# Substitutions in a minibinder against a Bacillota molybdopterin oxidoreductase

The target was a Bacillota protein annotated as a molybdopterin oxidoreductase, possibly just one domain of it. Its site combined an exposed strand edge with a neighboring helix bearing leucines and arginines.

Target sequence: MTKIMTCIVCPLGCQISVIDGEAEGYTCPRGKNWALQEAAMPMRILTTTVLLEGGELALLPVRTQGPVPKSKLTDCLRQANRLRVQAPVQAGQVLCPDLAETGVSLIAARTAGKK

Starting binder, 76 residues: QKVIDFDDAQELADEIKKGGKVKIKVKGKEVEVEFPPVELKENEVYAATFKFEGKIATFMFDDDGEVLYKELMEDN

Here is the predicted structure of the unmutated complex.
Amino acid sequence: MTKIMTCIVCPLGCQISVIDGEAEGYTCPRGKNWALQEAAMPMRILTTTVLLEGGELALLPVRTQGPVPKSKLTDCLRQANRLRVQAPVQAGQVLCPDLAETGVSLIAARTAGKK
Amino acid sequence: QKVIDFDDAQELADEIKKGGKVKIKVKGKEVEVEFPPVELKENEVYAATFKFEGKIATFMFDDDGEVLYKELMEDN
Repeated sequence: MTKIMTCIVCPLGCQISVIDGEAEGYTCPRGKNWALQEAAMPMRILTTTVLLEGGELALLPVRTQGPVPKSKLTDCLRQANRLRVQAPVQAGQVLCPDLAETGVSLIAARTAGKK
Repeated sequence: QKVIDFDDAQELADEIKKGGKVKIKVKGKEVEVEFPPVELKENEVYAATFKFEGKIATFMFDDDGEVLYKELMEDN
């Protein structure tokens, strides 16, 4: 399995090829390690909105506190959609620990007060 | 104001990303939803979710604007 990607670790933008777990085209160890991880398990930060009950905003921006596996994004989203979030909330407030069994929390991206 | 069909995935993603009020046509009916403006960084994915007539509509796209997932399901 071959994957070709542009390194995002530094401004050089190296073109890195990963073939069967071996990386080529990197210029530094950080780019090598990043490319190997990206090829094996793509990680993404999920940003979404959830319904906020009793709040000044109808939709509360939320995000995962850190990256989750791309393969888990739909599970993360479905669990987030089941949440019942009550105003008020503070930015950074944990709304769901261990979202979709990823070990990553879903947090409020903004502070929102009561209506 | 433009009405965007839920099935016009790419056009809808472009409009949701801008933020503000978006008129969306779902199964022949219109709903207006206000979205916060979104700036996606590399490796970020945005999912727009809203409720419509007892259903949950979900629309997910990446930083390149590629639609990754779309679903309309019952709100249980």

All structures and binding effects described here were computed, not measured.

In the starting model, binder N43, V45 and A47 made backbone hydrogen bonds to target I45 and T47, while the binder's sheet covered target L73 and L77. Each candidate was built on the current lead and compared with it.

## E42P, E44Q and Y69T

Binder Y69 lay against target T74 and hydrogen-bonded to R78; the two glutamates only grazed the target. The model said these substitutions left the interface about as strong, so the lead stood. T69 gave up both contacts, while P42 settled against target I8. Either the tyrosine was dispensable or the effects cancelled.

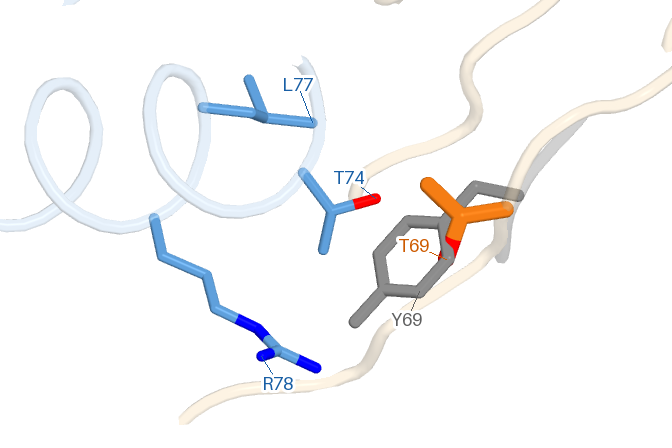
Y69T beside target T74, L77 and R78, with the old side chain gray, the new one orange and target residues blue. These views use one predicted model apiece and draw its polar contacts as dashes; the text counts only contacts that most of the models share.

## V22L, G54N and T58S

Only binder T58 engaged the target, touching L77 and hydrogen-bonding to N81. The set was predicted to favor binding and became the lead. Serine kept both interactions and the other two residues stayed off the interface, leaving the gain unexplained.

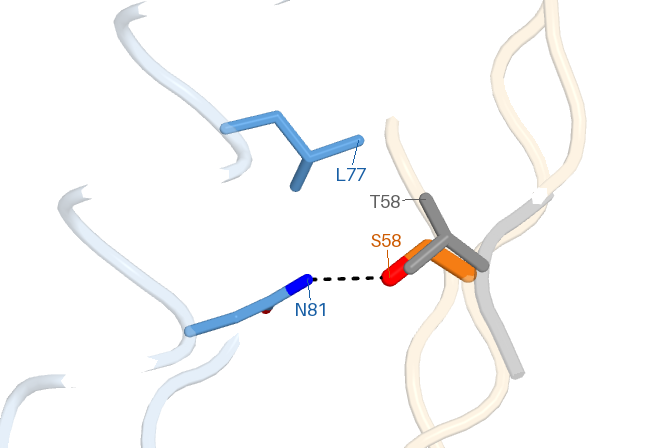
T58S with target L77 and N81.

## N43D, E44Y and T49S

Binder N43 paired with the backbone of target I45, E44 brushed R44 and I45, and T49 hydrogen-bonded to target T49. This candidate was expected to grip more firmly and was carried forward. D43 preserved the pairing, Y44 rested on target I45, and S49 bonded to both target T49 and N81. Better packing and a link between strand and helix may both have helped.

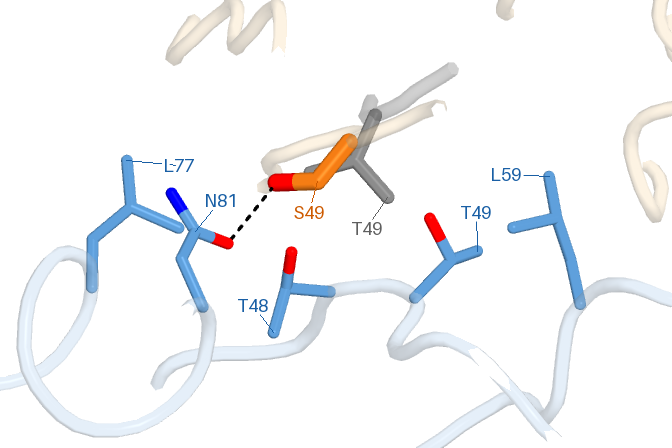
T49S among target T48, T49, L77 and N81.

## E34F, A47Q and I56Y

Binder A47 paired with target T47 and nestled against T48 and L77; I56 touched target L51 and N81, and E34 skimmed L59. The sequence was predicted to bind far more loosely and was dropped. No reliable complex emerged; larger side chains at 47 or 56 may have crowded the interface.

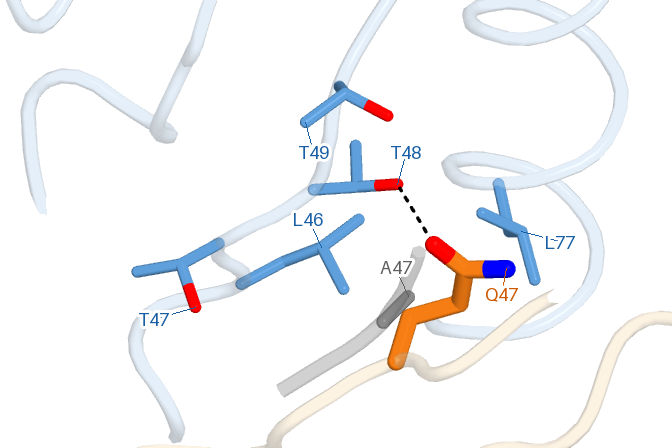
A47Q near target T47, T48 and L77.

## V45H, S58F and M73Q

Binder V45 contacted target R44 and L73, S58 met L77 and N81, and M73 leaned on N81 and R82. Predicted affinity fell sharply. H45 kept valine's contacts and backbone pairing, but F58 could not hydrogen-bond to target N81 and Q73 scarcely reached the helix, suggesting a weaker hold there.

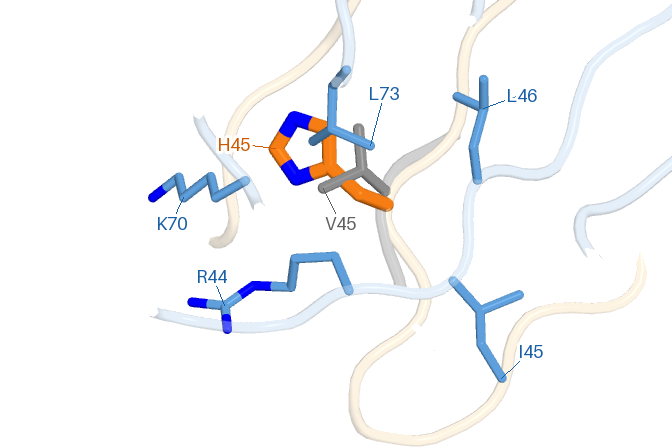
V45H with target R44, I45 and L73.

## D43Q and Y44M

Binder D43 and Y44 both engaged target I45, through backbone and side chain respectively. The model said this pair greatly weakened the interface. Both new residues still reached I45, but binder F35 and P36 lost their packing on target L59, T49 and P61, perhaps because the binder had shifted.

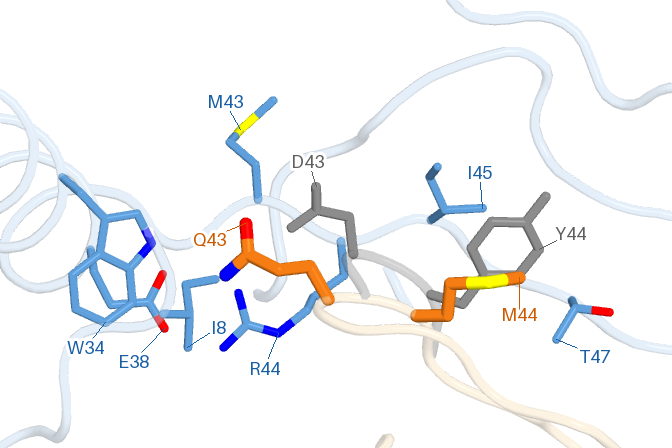
D43Q and Y44M near target I8, I45 and T47, with the old binder laid onto the new pose.

## V45I and A47E

Binder V45 and A47 formed the heart of the strand pairing and faced target L73 and L77. The substitutions were computed to be highly unfavorable, with no trustworthy binding pose. A charged glutamate pressed against target L77 was the likelier problem, though it was not tested alone.

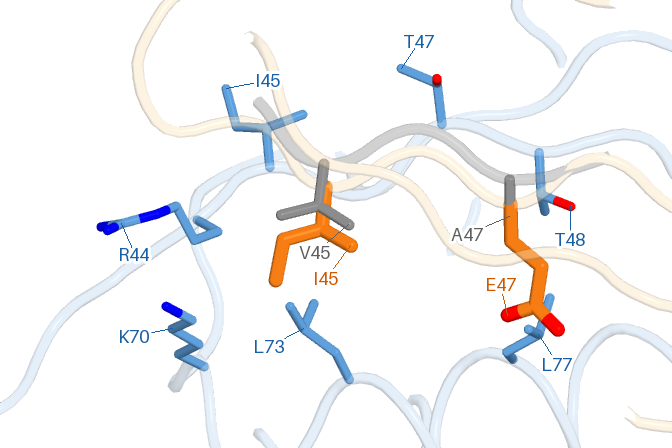
V45I and A47E near target T47, L73 and L77, with the variant laid onto the earlier design's pose.

## P36N, F50Y and D75E

Binder P36 sat on target T49 and P61, F50 grazed L59, and D75 formed a salt bridge with R84. The expected grip was much weaker, and the binder could not be placed with confidence. Losing proline's rigidity and nonpolar surface was one possible cause.

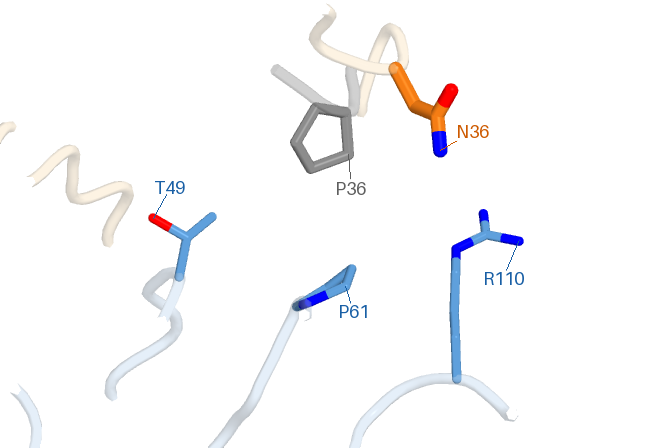
P36N near target T49 and P61, with the variant laid onto the earlier design's pose.

## Y44F, Y46D and M60I

Binder Y44 covered target I45, Y46 covered T47, and M60 lay across L73 and L77. This sequence bound far more loosely in the model. F44 and I60 kept their partners, whereas D46 hardly reached target T47. Suspicion fell on the aspartate, which offers little packing surface and is a poor strand former.

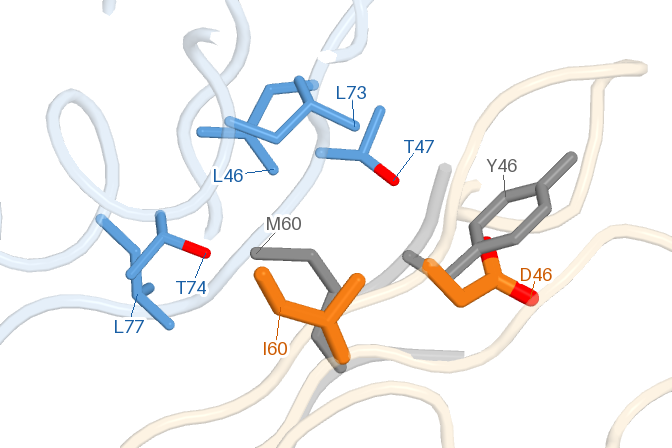
Y46D and M60I with target T47, L73 and L77.

## F50Y and E71R

Binder F50 lightly touched target L59, and E71 paired with R78. Predicted affinity was greatly diminished. Y50 made fuller contact with L59, but the salt bridge vanished, as did binder Y69's hydrogen bond to target R78. Reversing the charge beside an arginine probably did the damage.

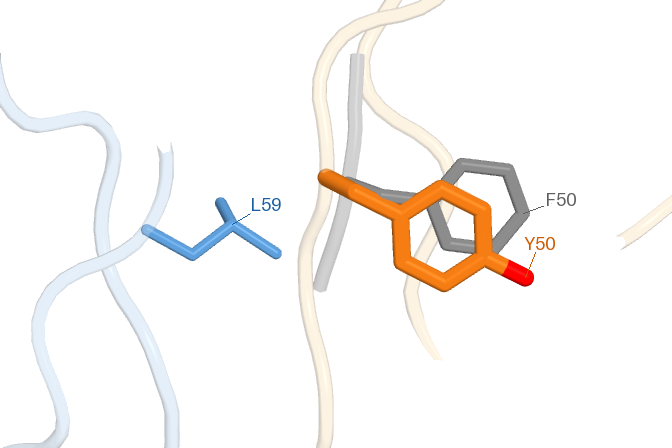
F50Y beside target L59.

## Y44L and S58F

Binder Y44 rested on target I45, while S58 touched L77 and bonded to N81. The model said the interface was severely weakened and offered no dependable pose. Both candidates containing F58 had fared badly, consistent with that position needing a small polar residue.

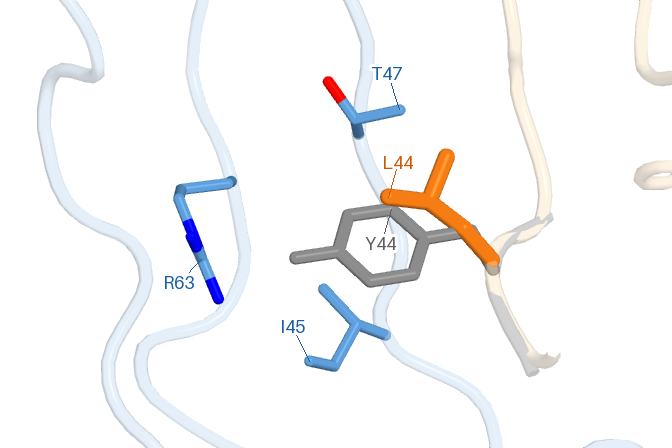
Y44L with target I45, T47 and R63.

## M60Q and D75E

Binder M60 covered target L73 and L77, and D75 paired with R84. The combination was predicted to be roughly neutral and was not kept. Q60 traded leucine packing for a hydrogen bond to target T74, E75 engaged R84 more extensively, and binder D63 gained salt bridges to target R44 and K70. Polar gains may have offset the lost packing.

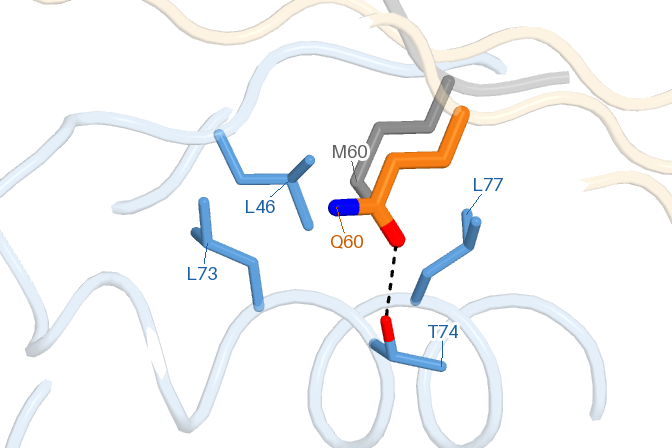
M60Q near target L73, T74 and L77.

## Y69L and K70L

Binder Y69 contacted target T74 and R78; binder K70 had no lasting partner on the target. The candidate was expected to hold more firmly and took the lead. Neither leucine made substantial contact, but binder Y44 now met target R63, and binder D63 bridged to target R44 and K70. The benefit was probably indirect.

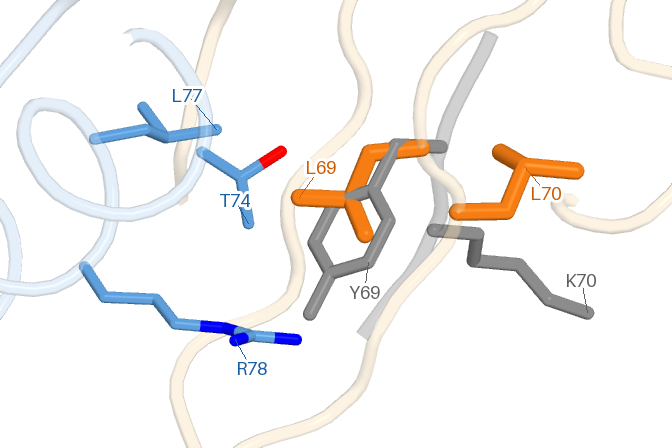
Y69L and K70L near target T74, L77 and R78.

## D43S and V45H

Binder D43 and V45 supplied backbone hydrogen bonds to target I45 and T47. The sequence was predicted to bind more loosely and was set aside. H45 still touched target R44 and L73, but both positions lost their backbone bonds. Histidine had preserved the pairing earlier, so it could not simply be blamed alone.

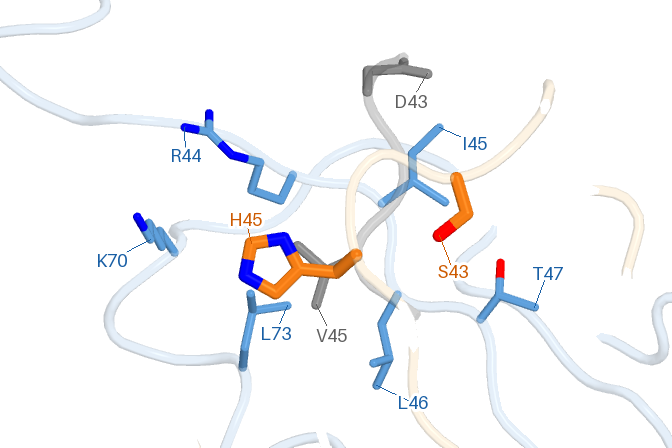
D43S and V45H with target R44, I45, T47 and L73.

## D43G and Y44E

Binder D43 paired with target I45, and Y44 spread over I45, T47 and R63. Modelled affinity dropped steeply. The pairing at 43 survived, but E44 touched only I45, and binder S49 lost its bond to target T49. Losing the ring and adding glycine's flexibility may have loosened the strand.

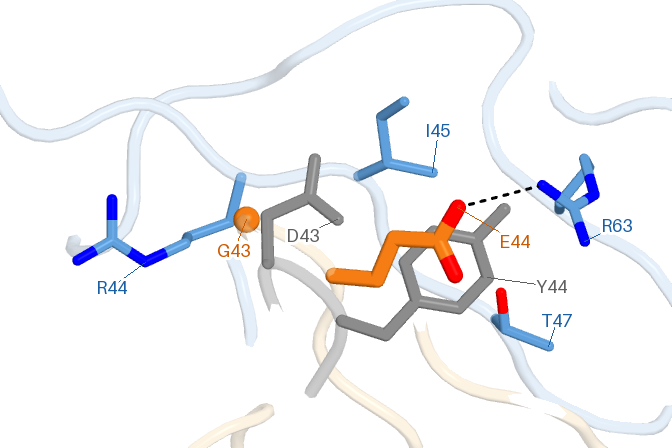
D43G and Y44E with target I45, T47 and R63.

## F59V and N76A

Binder F59 just brushed target L77, and the terminal N76 made no stable contact. The model said the pair strengthened the interface, and it became the lead. Neither new residue engaged the target. Binder Y44 now hydrogen-bonded to target R63, but binder D63 lost its bridge to R44, so the contacts gave no clear explanation.

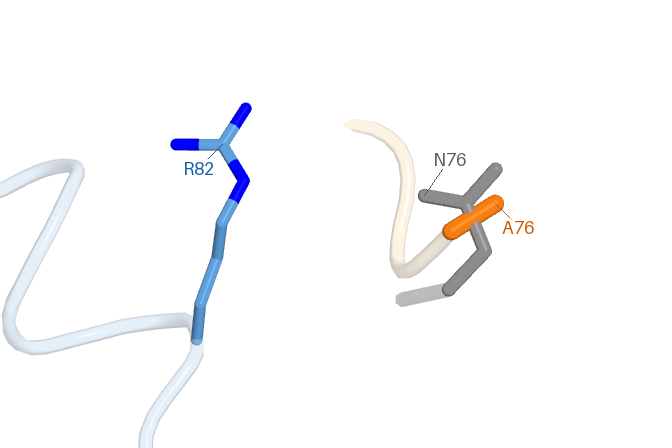
N76A near target R82.

## Y46Q, A47Y and A48N

Binder Y46 and A47 lay against target T47, T48 and L77, while A48 grazed T48 and T49. The set was predicted to be strongly unfavorable, yielding no credible complex. Tyrosine probably could not fit the space alanine had occupied.

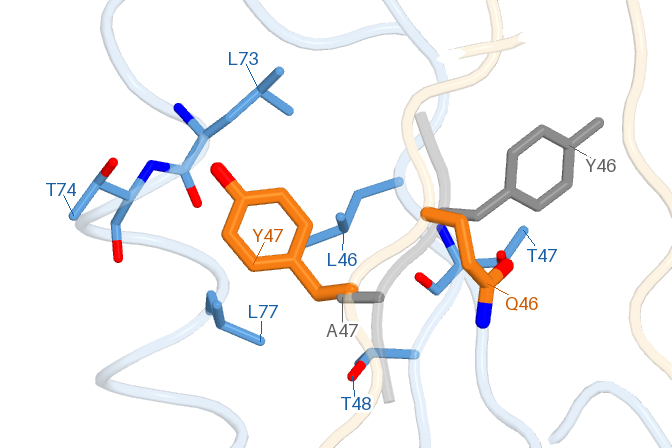
Y46Q and A47Y near target T47, T48 and L77, with the variant laid onto the earlier design's pose.

## The final design

The best design carried V22L, N43D, E44Y, T49S, G54N, T58S, F59V, Y69L, K70L and N76A. It was predicted to bind far better than the start, with a confidently modelled interface.

Final sequence: QKVIDFDDAQELADEIKKGGKLKIKVKGKEVEVEFPPVELKEDYVYAASFKFENKIASVMFDDDGEVLLLELMEDA

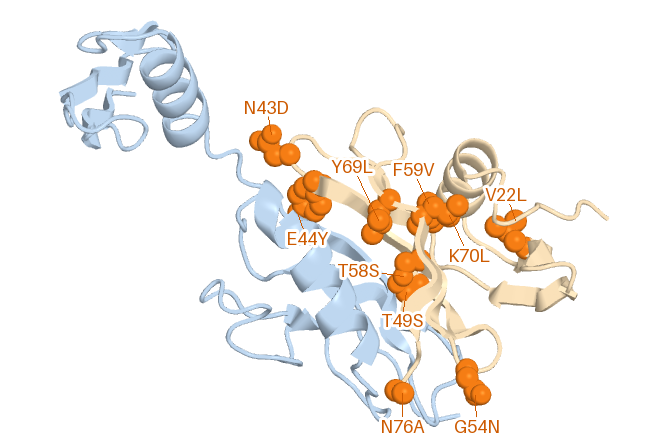
The final complex, with the target pale blue, the binder pale orange and side chains that differ from the start as orange spheres.

## What the predictions favored

Substitutions always came in groups, so single-position preferences remained inferences. Above all, the predictions favored a binder strand pairing with target I45 through T49. That strand carried valine at 45 and alanine at 47 facing the target's leucines, with tyrosines at 44 and 46 covering target I45 and T47.

Around it, they favored small hydroxyl residues at binder 49 and 58 for target N81, proline at 36 against target P61, and acids at 71 and 75 for target R78 and R84. Binder I56, M60 and M73 added nonpolar packing, although glutamine at 60 was tolerated alongside D75E. Tyrosine at 69 was dispensable.

The changes to avoid were those found in the poorest predictions: larger side chains at binder 47, phenylalanine at 58, positive charge at 71, and replacement of P36 or either strand tyrosine.